Editing a minibinder against a Bacillaceae general stress protein

The target is a general stress protein from Bacillaceae: MKQIHSIEEFNSILEEKSPAFLLKHSTTCPVSQAAYEEYESFTSSNSSVPAYFLTVQDARPVSNHVAEEYHIKHESPQAILFLNKDVVWHASHWKITEDSLAKAVSENS

The starting minibinder: SYRMRLYMEILIYVVERYPFDKDLVGSFYYLKEEYEKVVNPDSEASEEDVRQVEIQGKRMATYMLNQLSGAGDERVKLFRRIIFSQ

Structure prediction before any mutation:
């Protein structure tokens, strides 16, 4: 999975990739660390959907842009699945698991 | 459960009195909202939600108390003793 740092990178991903995952991660939150580990485990064994992440400490403007543009309440941790430039699934906190990520792909691809 | 209430009491106390990172505070308020659903007898909280509120409550309380290891607050010292057996 690849870290993004800017709105331009985010927009390029949505132009070039469908479907695609984004994780909003907080480096100061133990709940977010647990979700990050689930996300990394799933995406490393499931390469069919490109996976990206941001840290809210590094990329707050990107995090805010996603919440505003797609009308999704900001959470960290938060995982989002995009398909054709639209949000088709999202989950936050302990709802982010290998199983929920797998279901999101299965039900939306 | 008794432990779930203890963790929530700890978290409410320290969040009101000490500065923490705003994303961590946001996660606390998510946890508090889930806790309120779990303890509400009219709510249909799942068994997994109950389990996660306790697990994540302990995890977050432990993390926040570790950030306050040098605090002179007597109640923080008590909470640390309870959580860390020290």
């Amino acid at each position: 999975m690849k870290q993004i740092h800017s709105i331009e990178e985010f927009n390029s991903i949505l132009e070039e990739k469908s479907p695609a995952f984004l994780l909003k991660h907080s480096t100061t939150c133990p709940v977010s660390q647990a979700a990050y580990e689930e996300y990394e485990s799933f995406t490393s064994s499931n390469s069919s959907v490109p996976a990206y992440f941001l840290t809210v400490q590094d990329a707050r403007p990107v995090s805010n842009h996603v919440a505003e543009e797609y009308h999704i309440k900001h959470e960290s941790p938060q995982a989002i699945l995009f398909l054709n430039k639209d949000v088709v699934w999202h989950a936050s906190h302990w709802k982010i698991t290998e199983d929920s990520l797998a279901k999101a792909v299965s039900e939306n691809s | 459960s008794y432990r779930m209430r203890l963790y929530m009491e700890i978290l409410i106390y320290v969040v009101e009195r000490y500065p923490f990172d705003k994303d961590l505070v946001g996660s606390f308020y998510y946890l508090k909202e889930e806790y309120e659903k779990v303890v509400n007898p009219d709510s249909e909280a799942s068994e997994e939600d109950v389990r996660q509120v306790e697990i994540q409550g302990k995890r977050m309380a432990t993390y926040m108390l570790n950030q306050l290891s040098g605090a002179g607050d007597e109640r923080v010292k008590l909470f640390r003793r309870i959580i860390f057996s020290q």

Every structure and binding effect here is computed rather than measured.

1. D23L+L31A replaces binder D23, which touches target V56 and forms a salt bridge with target R60, and binder L31, which rests on target W94. True or false: predicted binding falls below the starting design's. True, far below, and the start remains the current lead. No reliable bound structure emerges; losing either the charge pair or the leucine's hydrophobic cover could be responsible.

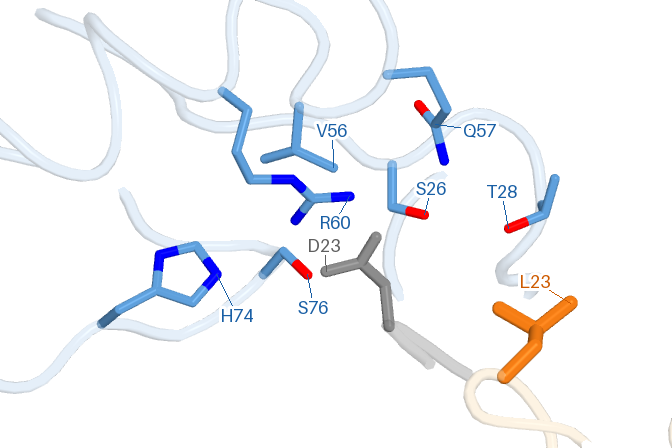
D23L overlaid on the earlier pose near target V56 and R60, with the old side chain gray, the new one orange and target residues blue. Only one of the repeated predictions is pictured each time, with dashes for its possible hydrogen bonds; the description keeps to bonds found in a majority of the models.

2. Q56N shortens a side chain in the binder's third helix that leans on target W94. Is predicted binding stronger or weaker? Much stronger, and this design becomes the current lead. The asparagine touches target V31 as well as W94, although binder D49 loses its salt bridge to target K95. The shorter amide probably fits better between the two hydrophobic residues.

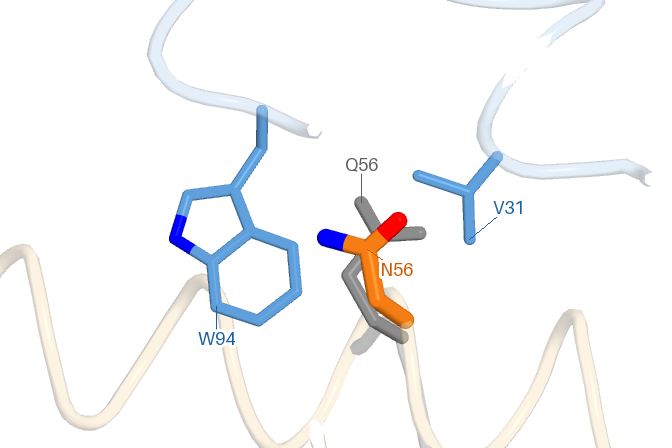
Q56N beside target V31 and W94.

3. D21N+D23I+Q52R alters binder D21, a loop residue hydrogen-bonded to target T28; D23, which meets target V56, R60 and H74; and Q52, which lies against target W94. Would this count as affinity maturation? No, predicted affinity erodes sharply. The binder cannot be placed with confidence, perhaps because removing two acids and adding an arginine suits a site bearing positive charges poorly.

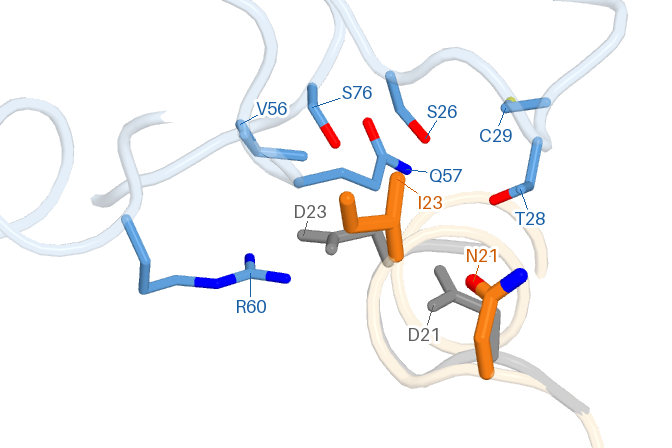
D23I and D21N overlaid on the earlier pose near target T28, V56 and R60.

4. L24Q puts an amide in the binder's second helix, where leucine touches target C29. True or false: the design is expected to bind less well than the current lead. False; it binds about as well, and the edit is not kept. The glutamine contacts target T28 and hydrogen-bonds to its backbone. Binder D49 regains target K95, while binder S27 loses its bond to target H93, so gains and losses may cancel.

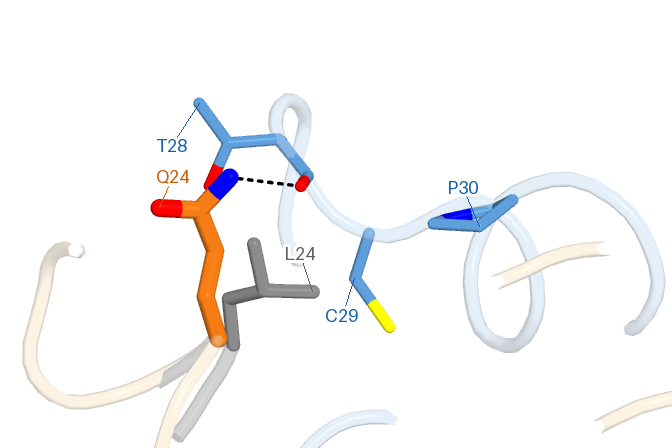
L24Q beside target T28, C29 and P30.

5. S27N enlarges the second-helix serine that hydrogen-bonds to target H93. Which word fits the modelled binding, stronger or weaker? Weaker, by a wide margin. Yet the asparagine keeps that bond, touches target C29 and bonds to the backbone of target S76. These contacts do not explain the loss.

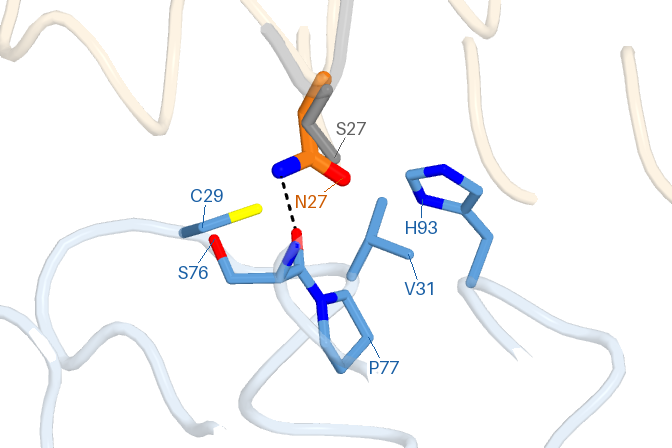
S27N among target C29, S76 and H93.

6. Y30R+N56S replaces binder Y30, which lies against target H93 and W94, and binder N56, which touches target V31 and W94. Is this predicted to mature affinity? No, it erodes it severely. No dependable complex is modelled. Both edits change partners of target W94, so poorer packing there is plausible, though neither can be singled out.

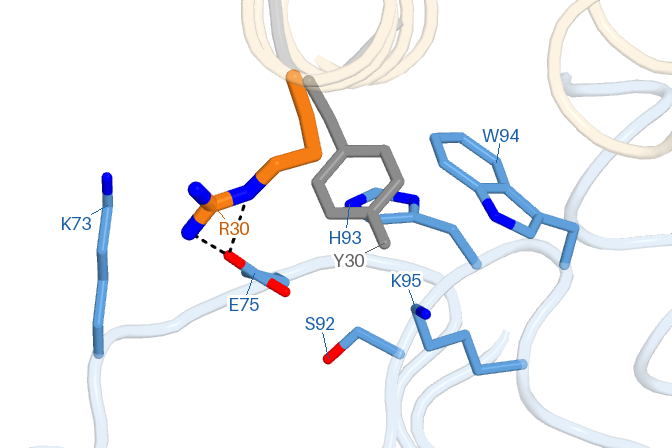
Y30R near target E75, H93 and W94.

7. L24F+N56V changes the binder leucine on target C29 and the asparagine on target V31 and W94. True or false: computed binding no longer matches the current lead's. True, it falls far short, with no convincing bound arrangement. The bulky ring or the branched valine may fit badly, even against hydrophobic partners.

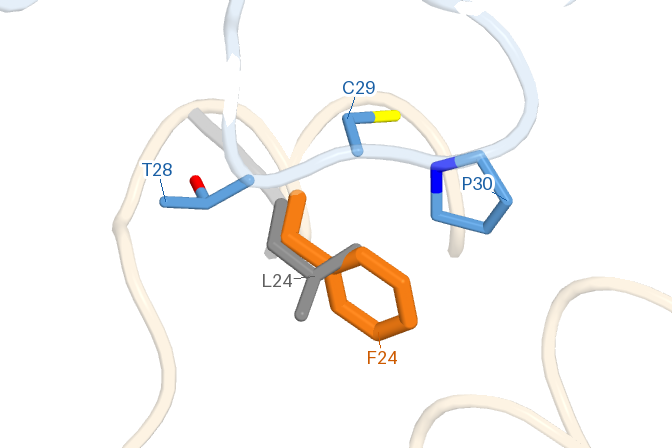
L24F beside target T28, C29 and P30.

8. D23N neutralizes the second-helix aspartate that touches target V56, pairs with target R60 and hydrogen-bonds to target H74. Stronger or weaker in the prediction? Far weaker, and the binder's placement becomes uncertain. Asparagine has nearly the same size and can still hydrogen-bond, so this lone edit suggests that the negative charge is what matters.

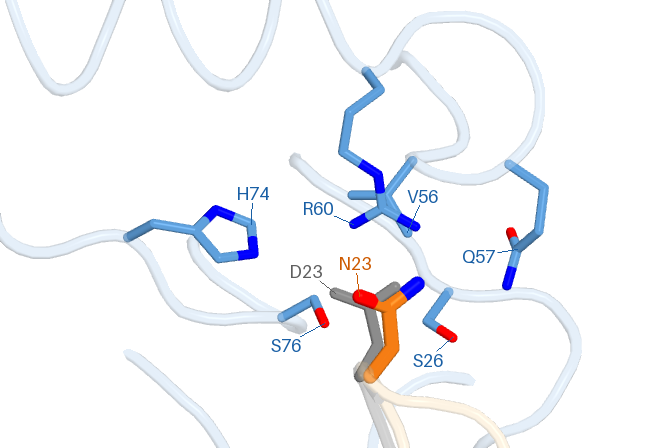
D23N overlaid on the earlier pose near target V56, R60 and H74.

9. E34Y puts a ring in the binder's second helix, where glutamate rests on target W94. Would this be an affinity-maturing edit? No, predicted affinity drops. The tyrosine touches target W94 and K95, and further contacts appear, including the salt bridge from binder D49 to target K95. Why the design fares worse is not evident from these gains.

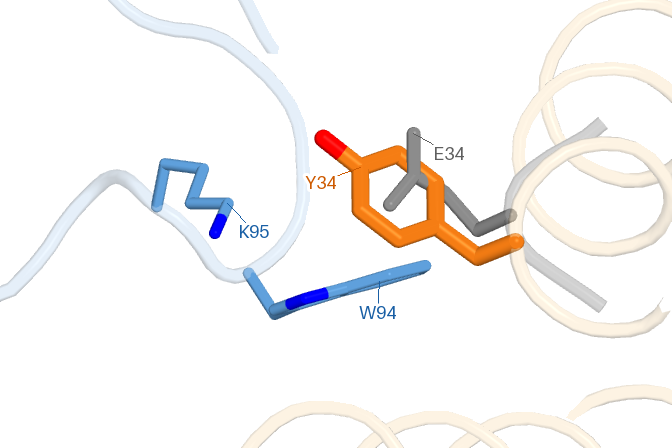
E34Y beside target W94 and K95.

10. Y63I replaces the third-helix tyrosine that covers target T28 and P30. True or false: the design is predicted to bind less well than the current lead. True, much less well. The isoleucine retains only P30. Binder D23 gains target S26 but loses its salt bridge to target R60, and binder E34 and Q52 leave target W94. The cost may come from a shift across the whole interface.

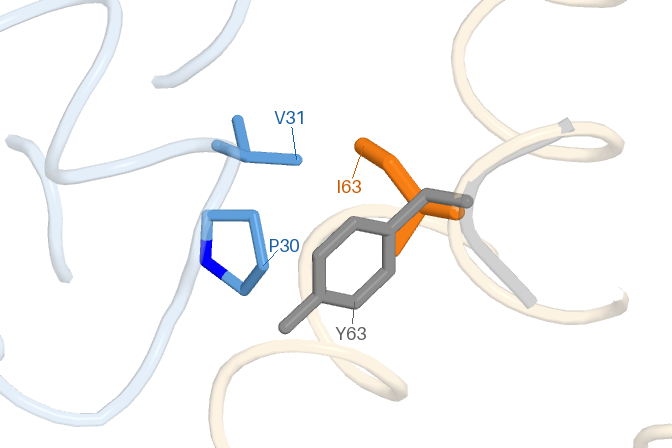
Y63I near target P30 and V31, with the old binder overlaid on the new pose.

11. K22P+N56Q removes a binder lysine close to the like-charged target R60 and lengthens the asparagine that touches target V31 and W94. Does modelled binding come out stronger or weaker? Much weaker. The proline makes no lasting contact, and the glutamine keeps W94 but misses V31. Undoing the edit from design 2 probably contributes, while the proline's share is unknown.

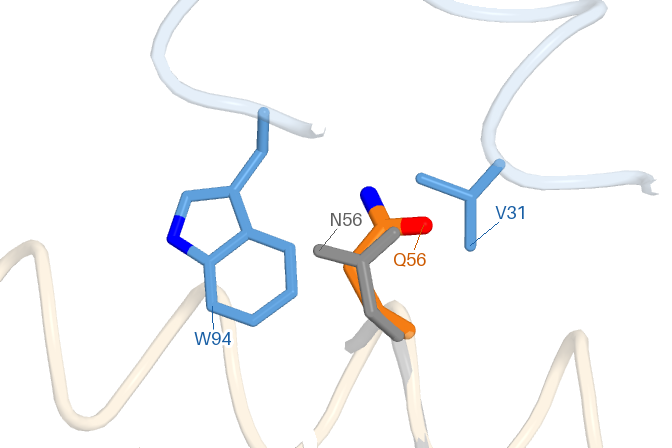
N56Q beside target V31 and W94.

12. K22E+N56Q+Q67K reverses the binder's charge near target R60, again lengthens the asparagine on target V31 and W94, and changes binder Q67, which has no stable target partner. Is affinity expected to mature? No, it declines steeply. Binder E22 forms a salt bridge with target R60 and binder K67 stays unengaged, but the glutamine again misses target V31. The new charge pair apparently cannot offset the other edits.

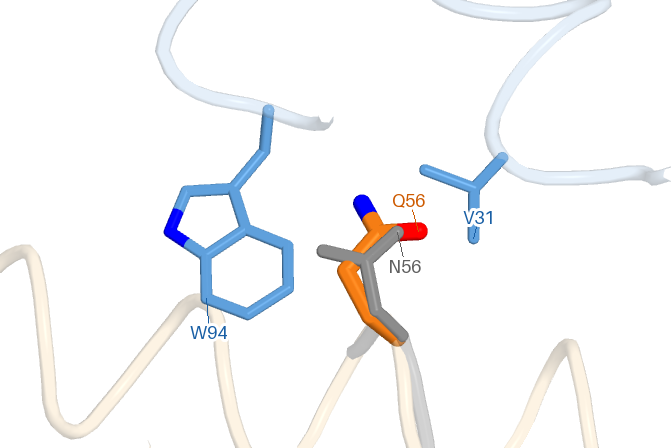
N56Q with target V31 and W94.

13. N56D+R59K alters two third-helix residues: binder N56, against target V31 and W94, and binder R59, against target P30. True or false: predicted binding drops below the current lead's. True, and by a lot. The aspartate touches only W94, and the lysine has no persistent contact. Either loss of packing could matter, as could the cost of putting a charge against a hydrophobic surface.

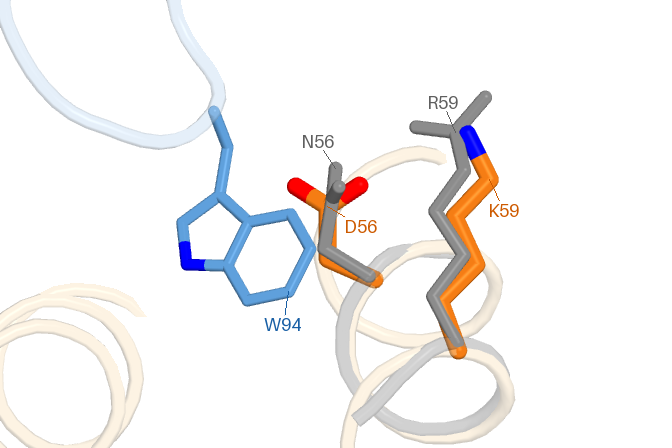
N56D and R59K near target W94, with the old binder overlaid on the new pose.

14. S27T+Y63S adds a methyl group to the binder serine bonded to target H93 and removes the ring lying over target T28 and P30. Is computed binding stronger or weaker? Stronger, and both edits join Q56N in the current lead. The threonine nestles against target C29, V31 and H93 and bonds to the backbone of target S76, while binder S63 keeps target P30. Binder M60 now reaches target P30 and V31, and binder D23 bonds to target S76. Snugger packing is a likely reason, though neither edit is tested alone.

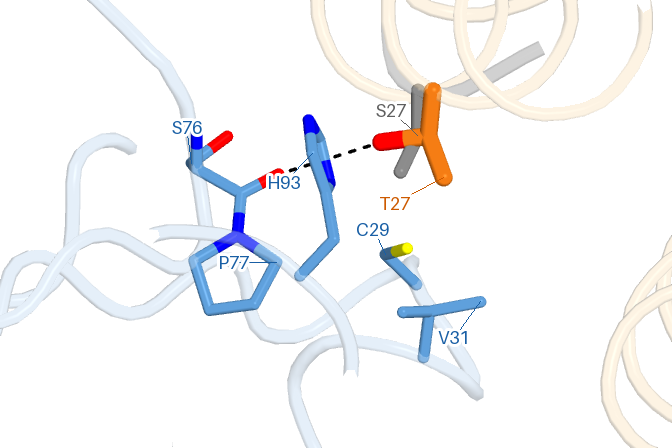
S27T among target C29, V31, S76 and H93.

15. D23E+K58R+F84L lengthens the binder acid that engages target R60, H74 and S76, and changes two residues, in the third and fourth helices, that lack steady target contacts. Would the prediction call this affinity maturation? Yes, affinity improves, and all three edits enter the current lead. The glutamate keeps those bonds and also touches target S26 and V56, while binder R58 and L84 remain unengaged. Longer reach with the same charge may help, but the other two edits could contribute indirectly.

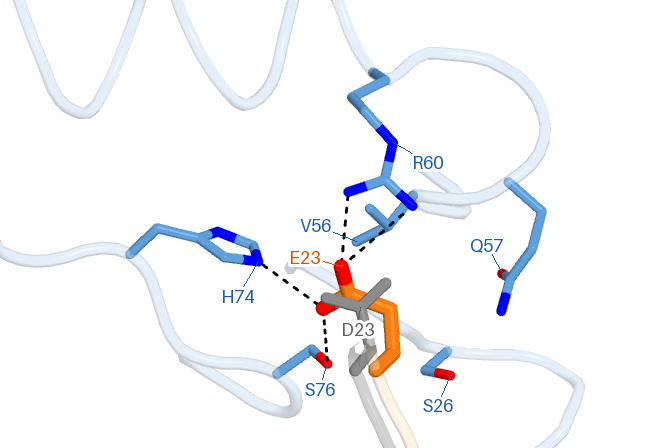
D23E among target S26, V56, R60, H74 and S76.

16. D21S+Y30F+L31E changes binder D21, bonded to and resting on target T28; Y30, against target H93 and W94; and L31, also against target W94. True or false: modelled binding is poorer than the current lead's. True, far poorer, and no trustworthy complex results. A charge in place of leucine beside the tryptophan is one suspect, along with the lost loop acid and tyrosine hydroxyl.

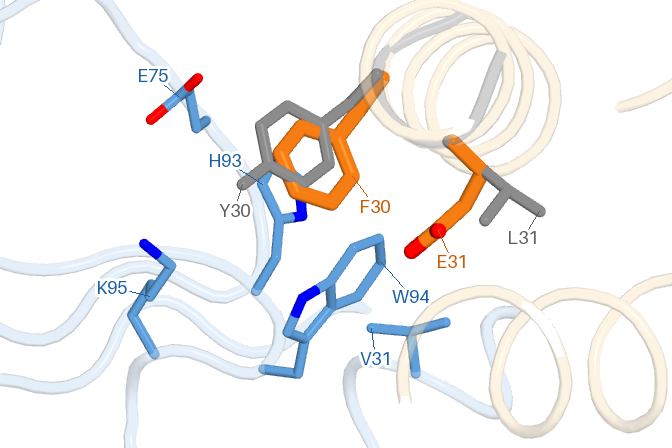
Y30F and L31E overlaid on the earlier pose near target V31, H93 and W94.

17. K22D+E23Q+T27H replaces binder K22, near target R60; E23, which engages target S26, V56, R60, H74 and S76; and T27, which meets target C29, V31 and S76. Stronger or weaker, as predicted? Much weaker, with no credible docking position. Neutralizing position 23 echoes design 8, and histidine may be too large for position 27, but the effects cannot be separated.

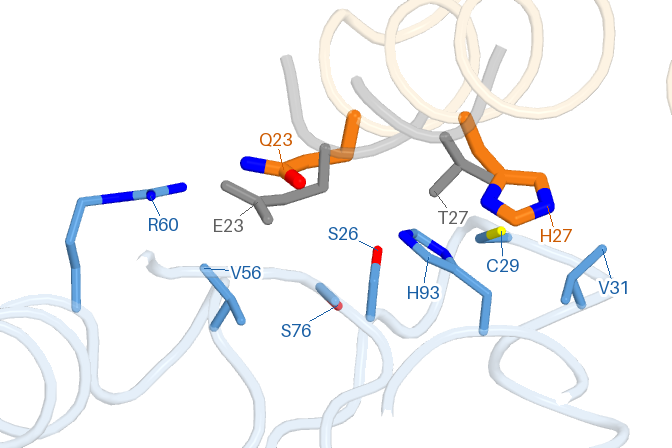
E23Q and T27H near target C29, V31, R60 and S76.

The best design overall is design 15, which carries D23E+S27T+Q56N+K58R+Y63S+F84L. It is predicted to bind far better than the start, with a confidently modelled interface.

Its sequence: SYRMRLYMEILIYVVERYPFDKELVGTFYYLKEEYEKVVNPDSEASEEDVRQVEINGRRMATSMLNQLSGAGDERVKLFRRIILSQ

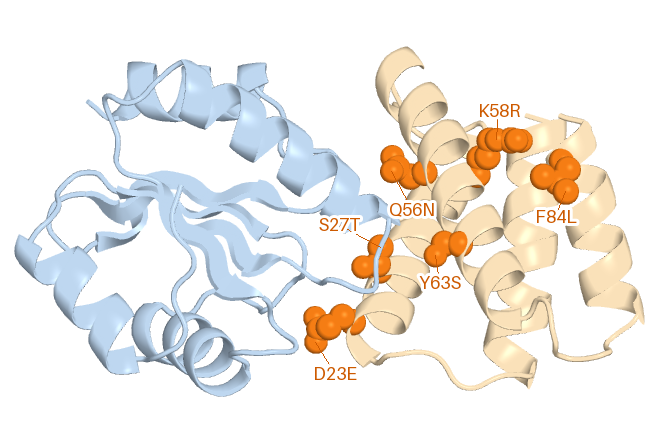
The whole final complex, with the target pale blue, the binder pale orange and side chains that differ from the start as orange spheres.

What does this target want from a binder? The predictions favor an acid at binder position 23, facing target R60, H74 and S76, with glutamate in the best design. They also favor compact side chains beside target V31: asparagine at binder position 56, the clearest single gain, and threonine at 27, judged together with serine at 63. In the best design, binder Y30, L31, E34, Q52 and N56 surround target W94, binder R59, M60 and S63 cover target P30, and binder D21 and L24 hold target T28 and C29. Glutamine is tolerated at binder position 24.

The predictions argue against a neutral residue at binder position 23, glutamine at 56, asparagine at 27, tyrosine at 34 and isoleucine at 63. Designs with new charges at binder positions 30, 31, 52 or 56, around target W94, also fare badly, though always alongside other edits. Extra hydrogen bonds or salt bridges do not by themselves ensure better predicted binding.